# Fitting an antibody to the strand and helix of a HicB-like antitoxin

A surface that mixes charged and aromatic side chains poses a chemical problem: a binder must cover the rings while compensating every polar group it takes out of water. The site here, spanning β-strands and a neighbouring helix, belonged to a HicB-like antitoxin domain-containing protein from Bacteroidales.

Target sequence: MGTISIIIERADDGTYGAYAENVPGIYGMGRTAAEVKQSIRDAIDTVKESLDTPPPAVLLGDYELAFHYATAEIYS

Starting antibody Fv: VH: EVQLVQSGAEVKKPGASVKVSCKASGFSFTSFDFHWVRQAPGQGLEWIGGIDLLVRRTIYRRKFQGRVTMTADTSTSTVYMELSSLRSEDTAVYYCARELELSLAYWGQGTLVTVSS VL: DVQVTQSPSSLSASVGDRVTITCRSSQSISGGGSIIEISWYLHKPGKAPQLLIYETSKRASGVPDRFSGSGSGTDFTLTISSLQPEDFATYYCMQEDLGSYTFGQGTKVEIK

All structures and binding outcomes below were computed rather than measured. Numbering is sequential along each chain; H: and L: mark the antibody's heavy and light chains, and unprefixed residues belong to the target. Each mutant was built on and compared with the best design so far, called the working design.

## Around H68 and Y69

Predicted affinity after H:D52N decreased relative to the starting design. The CDR-H2 aspartate had rested against H68 and hydrogen-bonded to it. Its charge may have suited the histidine, but the mutant could not be placed reliably on the target, so this remained a guess.

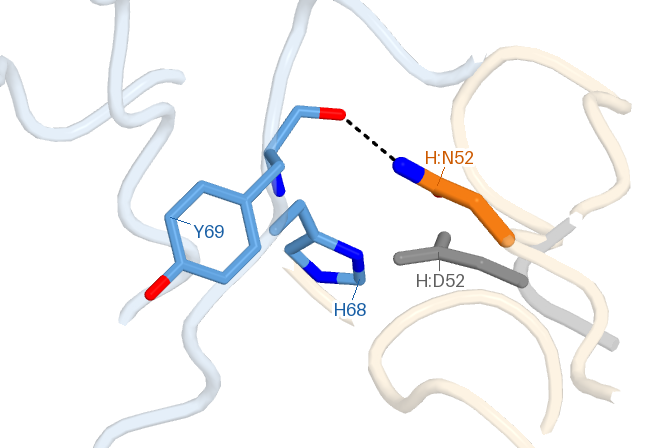
H:D52N is shown with H68 and Y69, with the old side chain gray, the new one orange and target residues blue. Throughout, dashed lines are the polar contacts of just the one model drawn; the discussion ignores those that don't recur across predictions.

Basically, L:L98E pushed predicted binding upward. In CDR-L3, glutamate kept leucine's contact with Y69 and added a salt bridge to R10 and a hydrogen bond to Y16. These apparently outweighed the loss of H:L54's contact with I7 and H:R57's hydrogen bond to the Y69 backbone. Glutamate can lay its methylenes against a ring while its tip reaches polar partners. The mutation was carried forward.

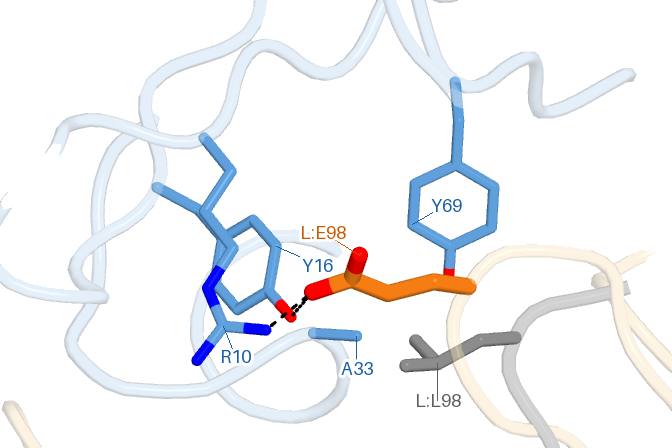
L:L98E is shown with R10, Y16, A33 and Y69.

## Along the target's strands

Versus the working design, the H:E101S mutant was predicted to be the weaker binder. The CDR-H3 glutamate had paired with R41 and leaned on F67. Serine lost both contacts, and L:E55 lost its salt bridge to K37. A new backbone hydrogen bond to L65 was apparently poor compensation.

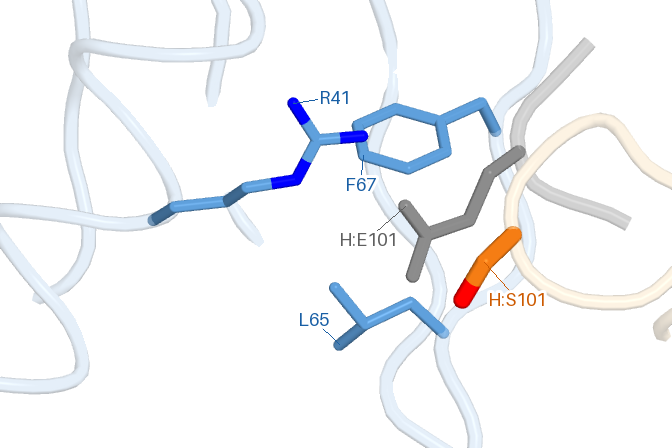
H:E101S is shown with R41, L65 and F67.

Modelled affinity following H:L54K was maintained. In CDR-H2, lysine preserved leucine's contact with H68 and added a salt bridge to E21. That pair may only have repaid the cost of desolvating and ordering a flexible side chain. Leucine stayed.

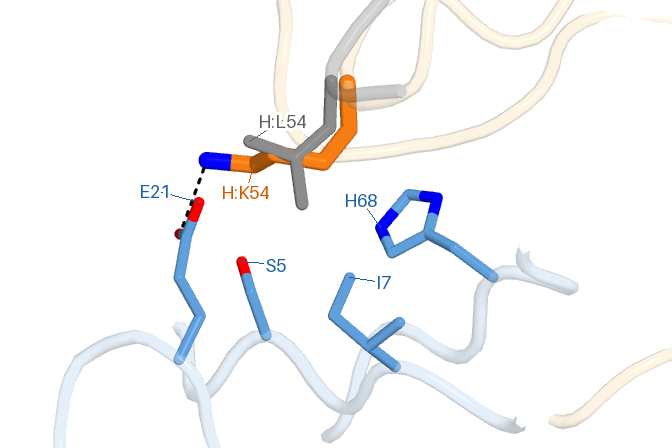
H:L54K is shown with S5, I7, E21 and H68.

L:G99Y pushed computed binding downward. This CDR-L3 glycine had only grazed Y69, whereas tyrosine lay against H68 and Y69 and hydrogen-bonded to the backbone of F67 and H68. The richer contacts did not explain the decline; perhaps the loop needed glycine's small size or backbone freedom.

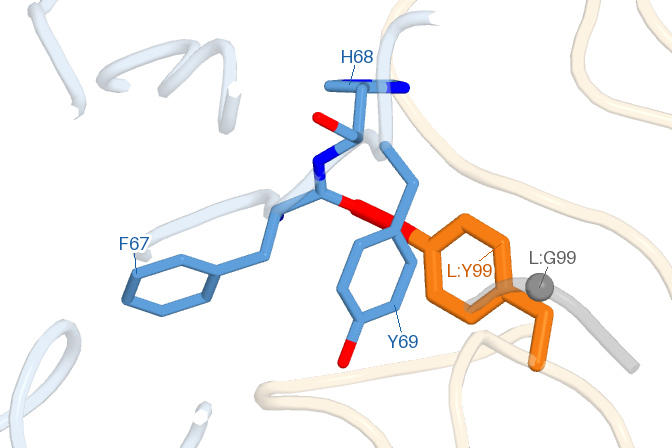
L:G99Y is shown with F67, H68 and Y69.

Against the working design, the H:S103T mutant was predicted to be a far stronger binder. Neither residue at this CDR-H3 position touched the target consistently, so contacts offered no explanation. Threonine's β-branch might have steadied the loop bearing H:E101 and H:L102. The mutation joined the working design.

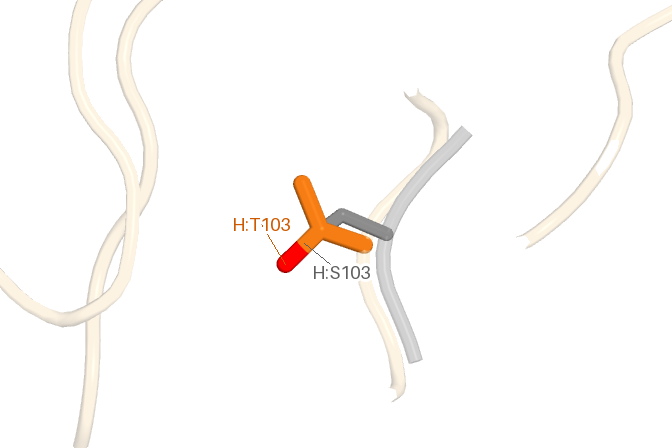
H:S103T is shown with no target residue near enough to draw.

Expected affinity after H:F32Y held about level. The CDR-H1 phenylalanine had covered T3, E64 and A66. Tyrosine still lay against T3 and A66 and formed hydrogen bonds to T3 and E64, while contacts elsewhere with T71 and E35 lapsed. Gains and losses plausibly cancelled, and the mutation was set aside.

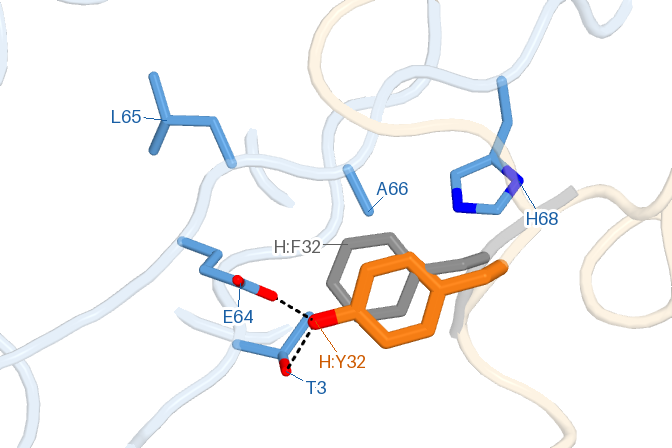
H:F32Y is shown with T3, E64, L65, A66 and H68.

## The light chain between the helix and Y69

In essence, L:E37Y drove predicted binding down. The CDR-L1 glutamate had touched A34 and formed a salt bridge with K37 on the helix. Tyrosine touched both but offered no negative charge, suggesting that covering the lysine was worth less than pairing with it.

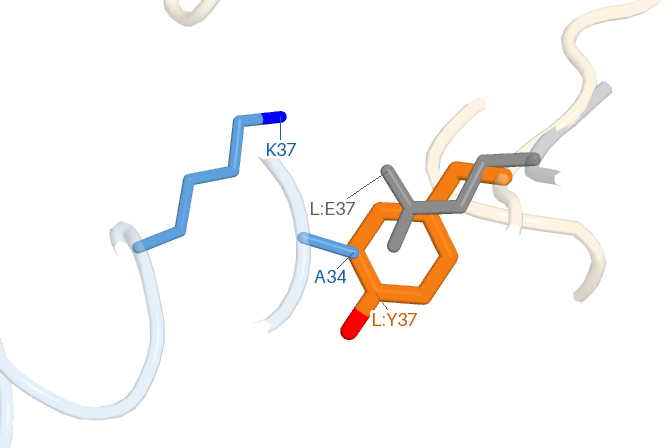
L:E37Y is shown with A34 and K37.

Compared with the working design, the L:E96L mutant was a far weaker binder in the prediction. The CDR-L3 glutamate had pressed against Y69 and hydrogen-bonded to it, whereas leucine merely brushed A33 and Y69. CDR-L1 also lost contacts with R31, A34 and E35, so this glutamate may have helped seat both loops.

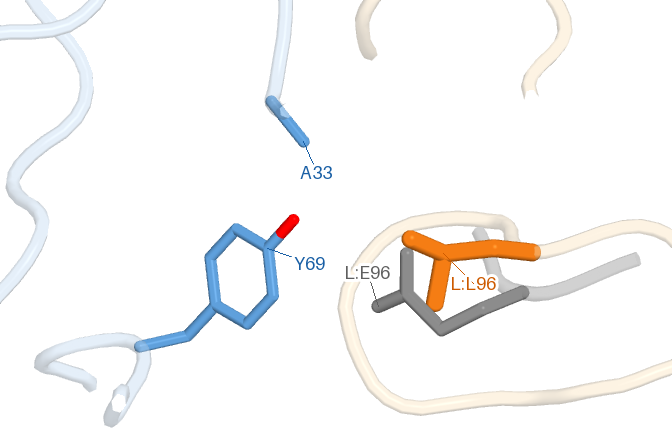
L:E96L is shown with A33 and Y69.

Computed affinity following L:S34N together with L:E98I decreased. Position L:34, in CDR-L1, only exchanged a glancing contact with T32 for one with Y16. Isoleucine at L:98 retained Y69 but gave up R10, Y16 and I74. That loss seemed the likelier cause, although neither mutation was tested alone.

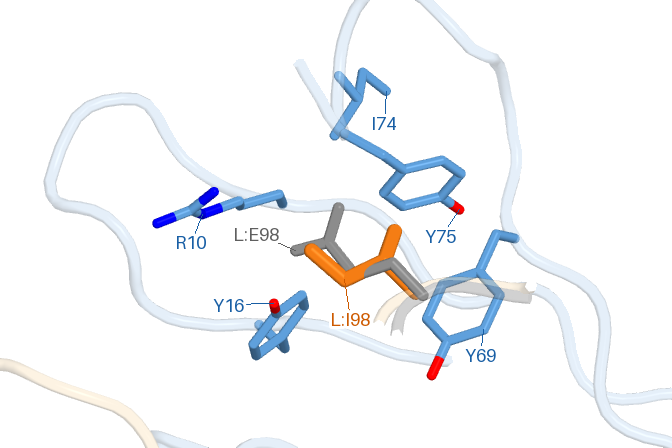
L:E98I is shown with R10, Y16, Y69, I74 and Y75.

Together, H:S31D and L:E98L moved modelled binding downward. In CDR-H1, aspartate kept the backbone hydrogen bond to H68 and added a hydrogen bond to T3. Leucine touched Y16 and Y69 but could not reproduce glutamate's polar bonds to R10 and Y16. The earlier single mutant at L:98 pointed to this reversal as the cost, leaving the effect of H:S31D unresolved.

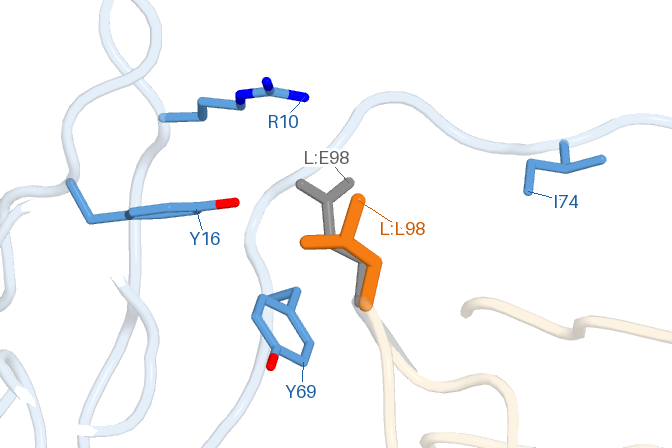
L:E98L is shown with R10, Y16, Y69 and I74.

## Across the site from E64 to R31

Versus the working design, the mutant carrying H:R98N and L:G33H was expected to bind more weakly. Asparagine at the base of CDR-H3 lost arginine's salt bridge to E64, and H:F32 also left that residue. In CDR-L1, histidine rested on R31, which glycine had scarcely reached. Losing the hold on E64 was a plausible cause, but the two effects could not be separated.

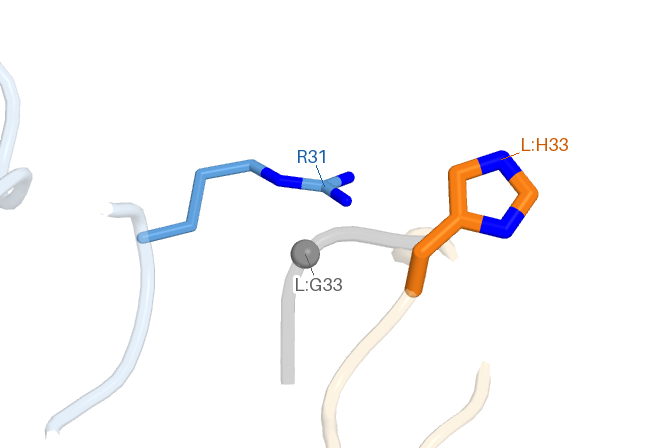
L:G33H is shown with R31.

Predicted affinity after L:G99L fell. Leucine made fuller contact with Y69 than glycine had, but H:L102 lost that ring and L:G32 lost its backbone hydrogen bond to R31. As with tyrosine, bulk here seemed to fit poorly despite adding local contact.

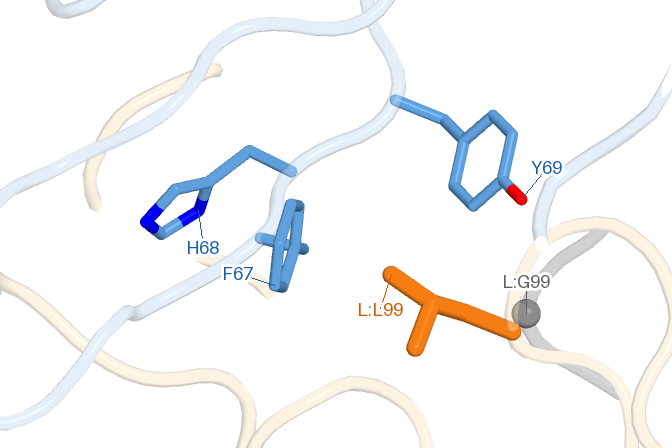
L:G99L is shown with F67, H68 and Y69.

H:F32H combined with H:D33V pushed computed binding upward. In CDR-H1, histidine kept only E64 among phenylalanine's partners, and valine replaced aspartate's hydrogen bond to H68 with faint contacts to F67 and H68. These sparser contacts did not explain the gain. Removing a charge may have eased desolvation, but neither mutation could be credited alone. Both were carried forward.

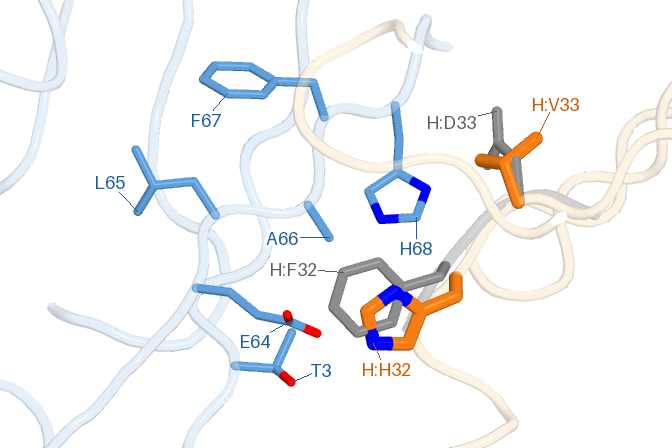
H:F32H and H:D33V are shown with T3 and the stretch from E64 to H68.

Relative to the working design, the mutant with H:L100V and L:E55A was predicted to be much weaker. Valine in CDR-H3 still met E64, as leucine had. Alanine in CDR-L2 surrendered salt bridges to K37 and R41, while H:E101 lost its backbone hydrogen bond to K37. Loosening the grip on the helix probably mattered most, though valine could have contributed.

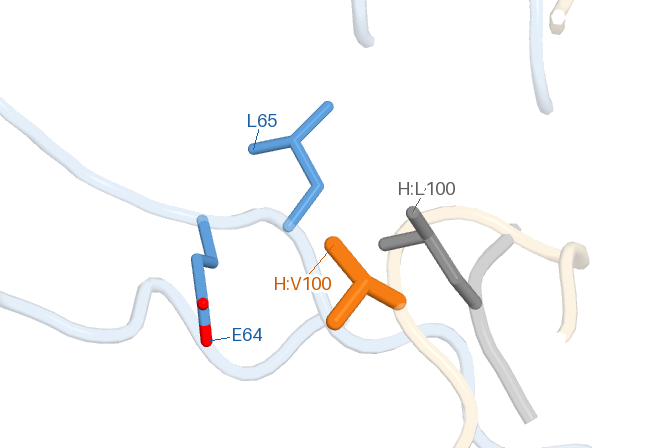
H:L100V is shown with E64 and L65.

Modelled affinity following L:I35Y was essentially unchanged. In CDR-L1, tyrosine kept isoleucine's contact with E35 and also reached T32. Extra coverage of this polar patch seemingly added little, and isoleucine stayed.

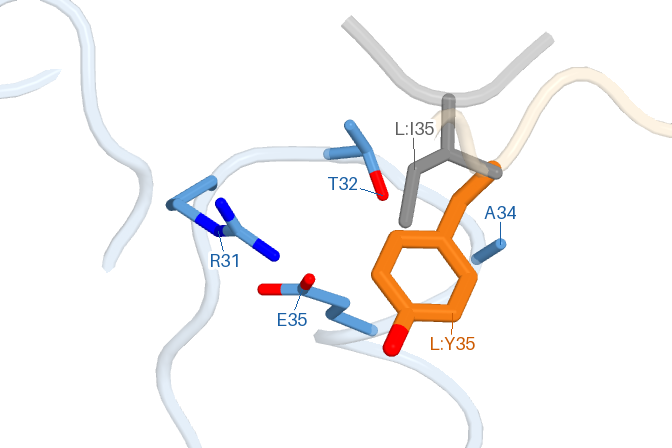
L:I35Y is shown with R31, T32, A34 and E35.

## The interface as a whole

The best design carried L:L98E, H:S103T, H:F32H and H:D33V. It had a confidently modelled interface and was predicted to bind far better than the start.

Final sequence: VH: EVQLVQSGAEVKKPGASVKVSCKASGFSFTSHVFHWVRQAPGQGLEWIGGIDLLVRRTIYRRKFQGRVTMTADTSTSTVYMELSSLRSEDTAVYYCARELELTLAYWGQGTLVTVSS VL: DVQVTQSPSSLSASVGDRVTITCRSSQSISGGGSIIEISWYLHKPGKAPQLLIYETSKRASGVPDRFSGSGSGTDFTLTISSLQPEDFATYYCMQEDEGSYTFGQGTKVEIK

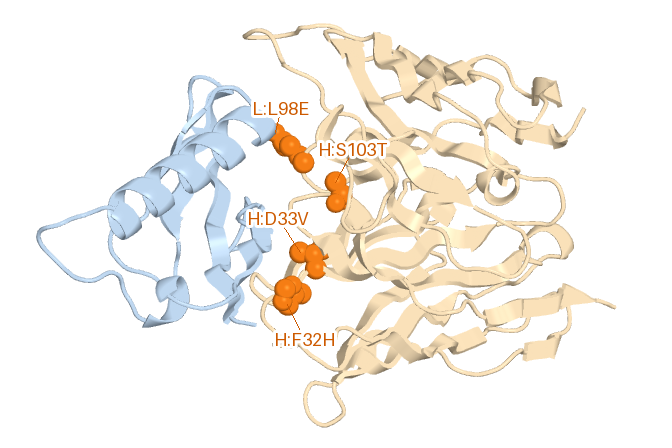
The final complex is shown with the target pale blue, the binder pale orange and the side chains that differ from the start as orange spheres.

The predictions favored acidic side chains facing the target's basic residues: L:E37, L:E55 and H:E101 at K37 and R41, and L:E98 at R10. H:R98 supplied the opposite charge for E64, although it and L:E55 were changed only in double mutants. Around the rings, the preferred design combined hydrogen bonding with nonpolar cover, using H:D52 and H:L54 at H68, and L:E96 and H:L102 at Y69.

They also favored glycine at L:99, threonine at H:103, and histidine with valine at H:32 and H:33, preferences that direct contacts explained poorly. The changes to avoid were bulk at L:99, a nonpolar replacement for L:E96, and neutral residues in place of the salt bridges to K37, R41 and R10. Extra contacts from H:54 or L:35 brought no predicted benefit.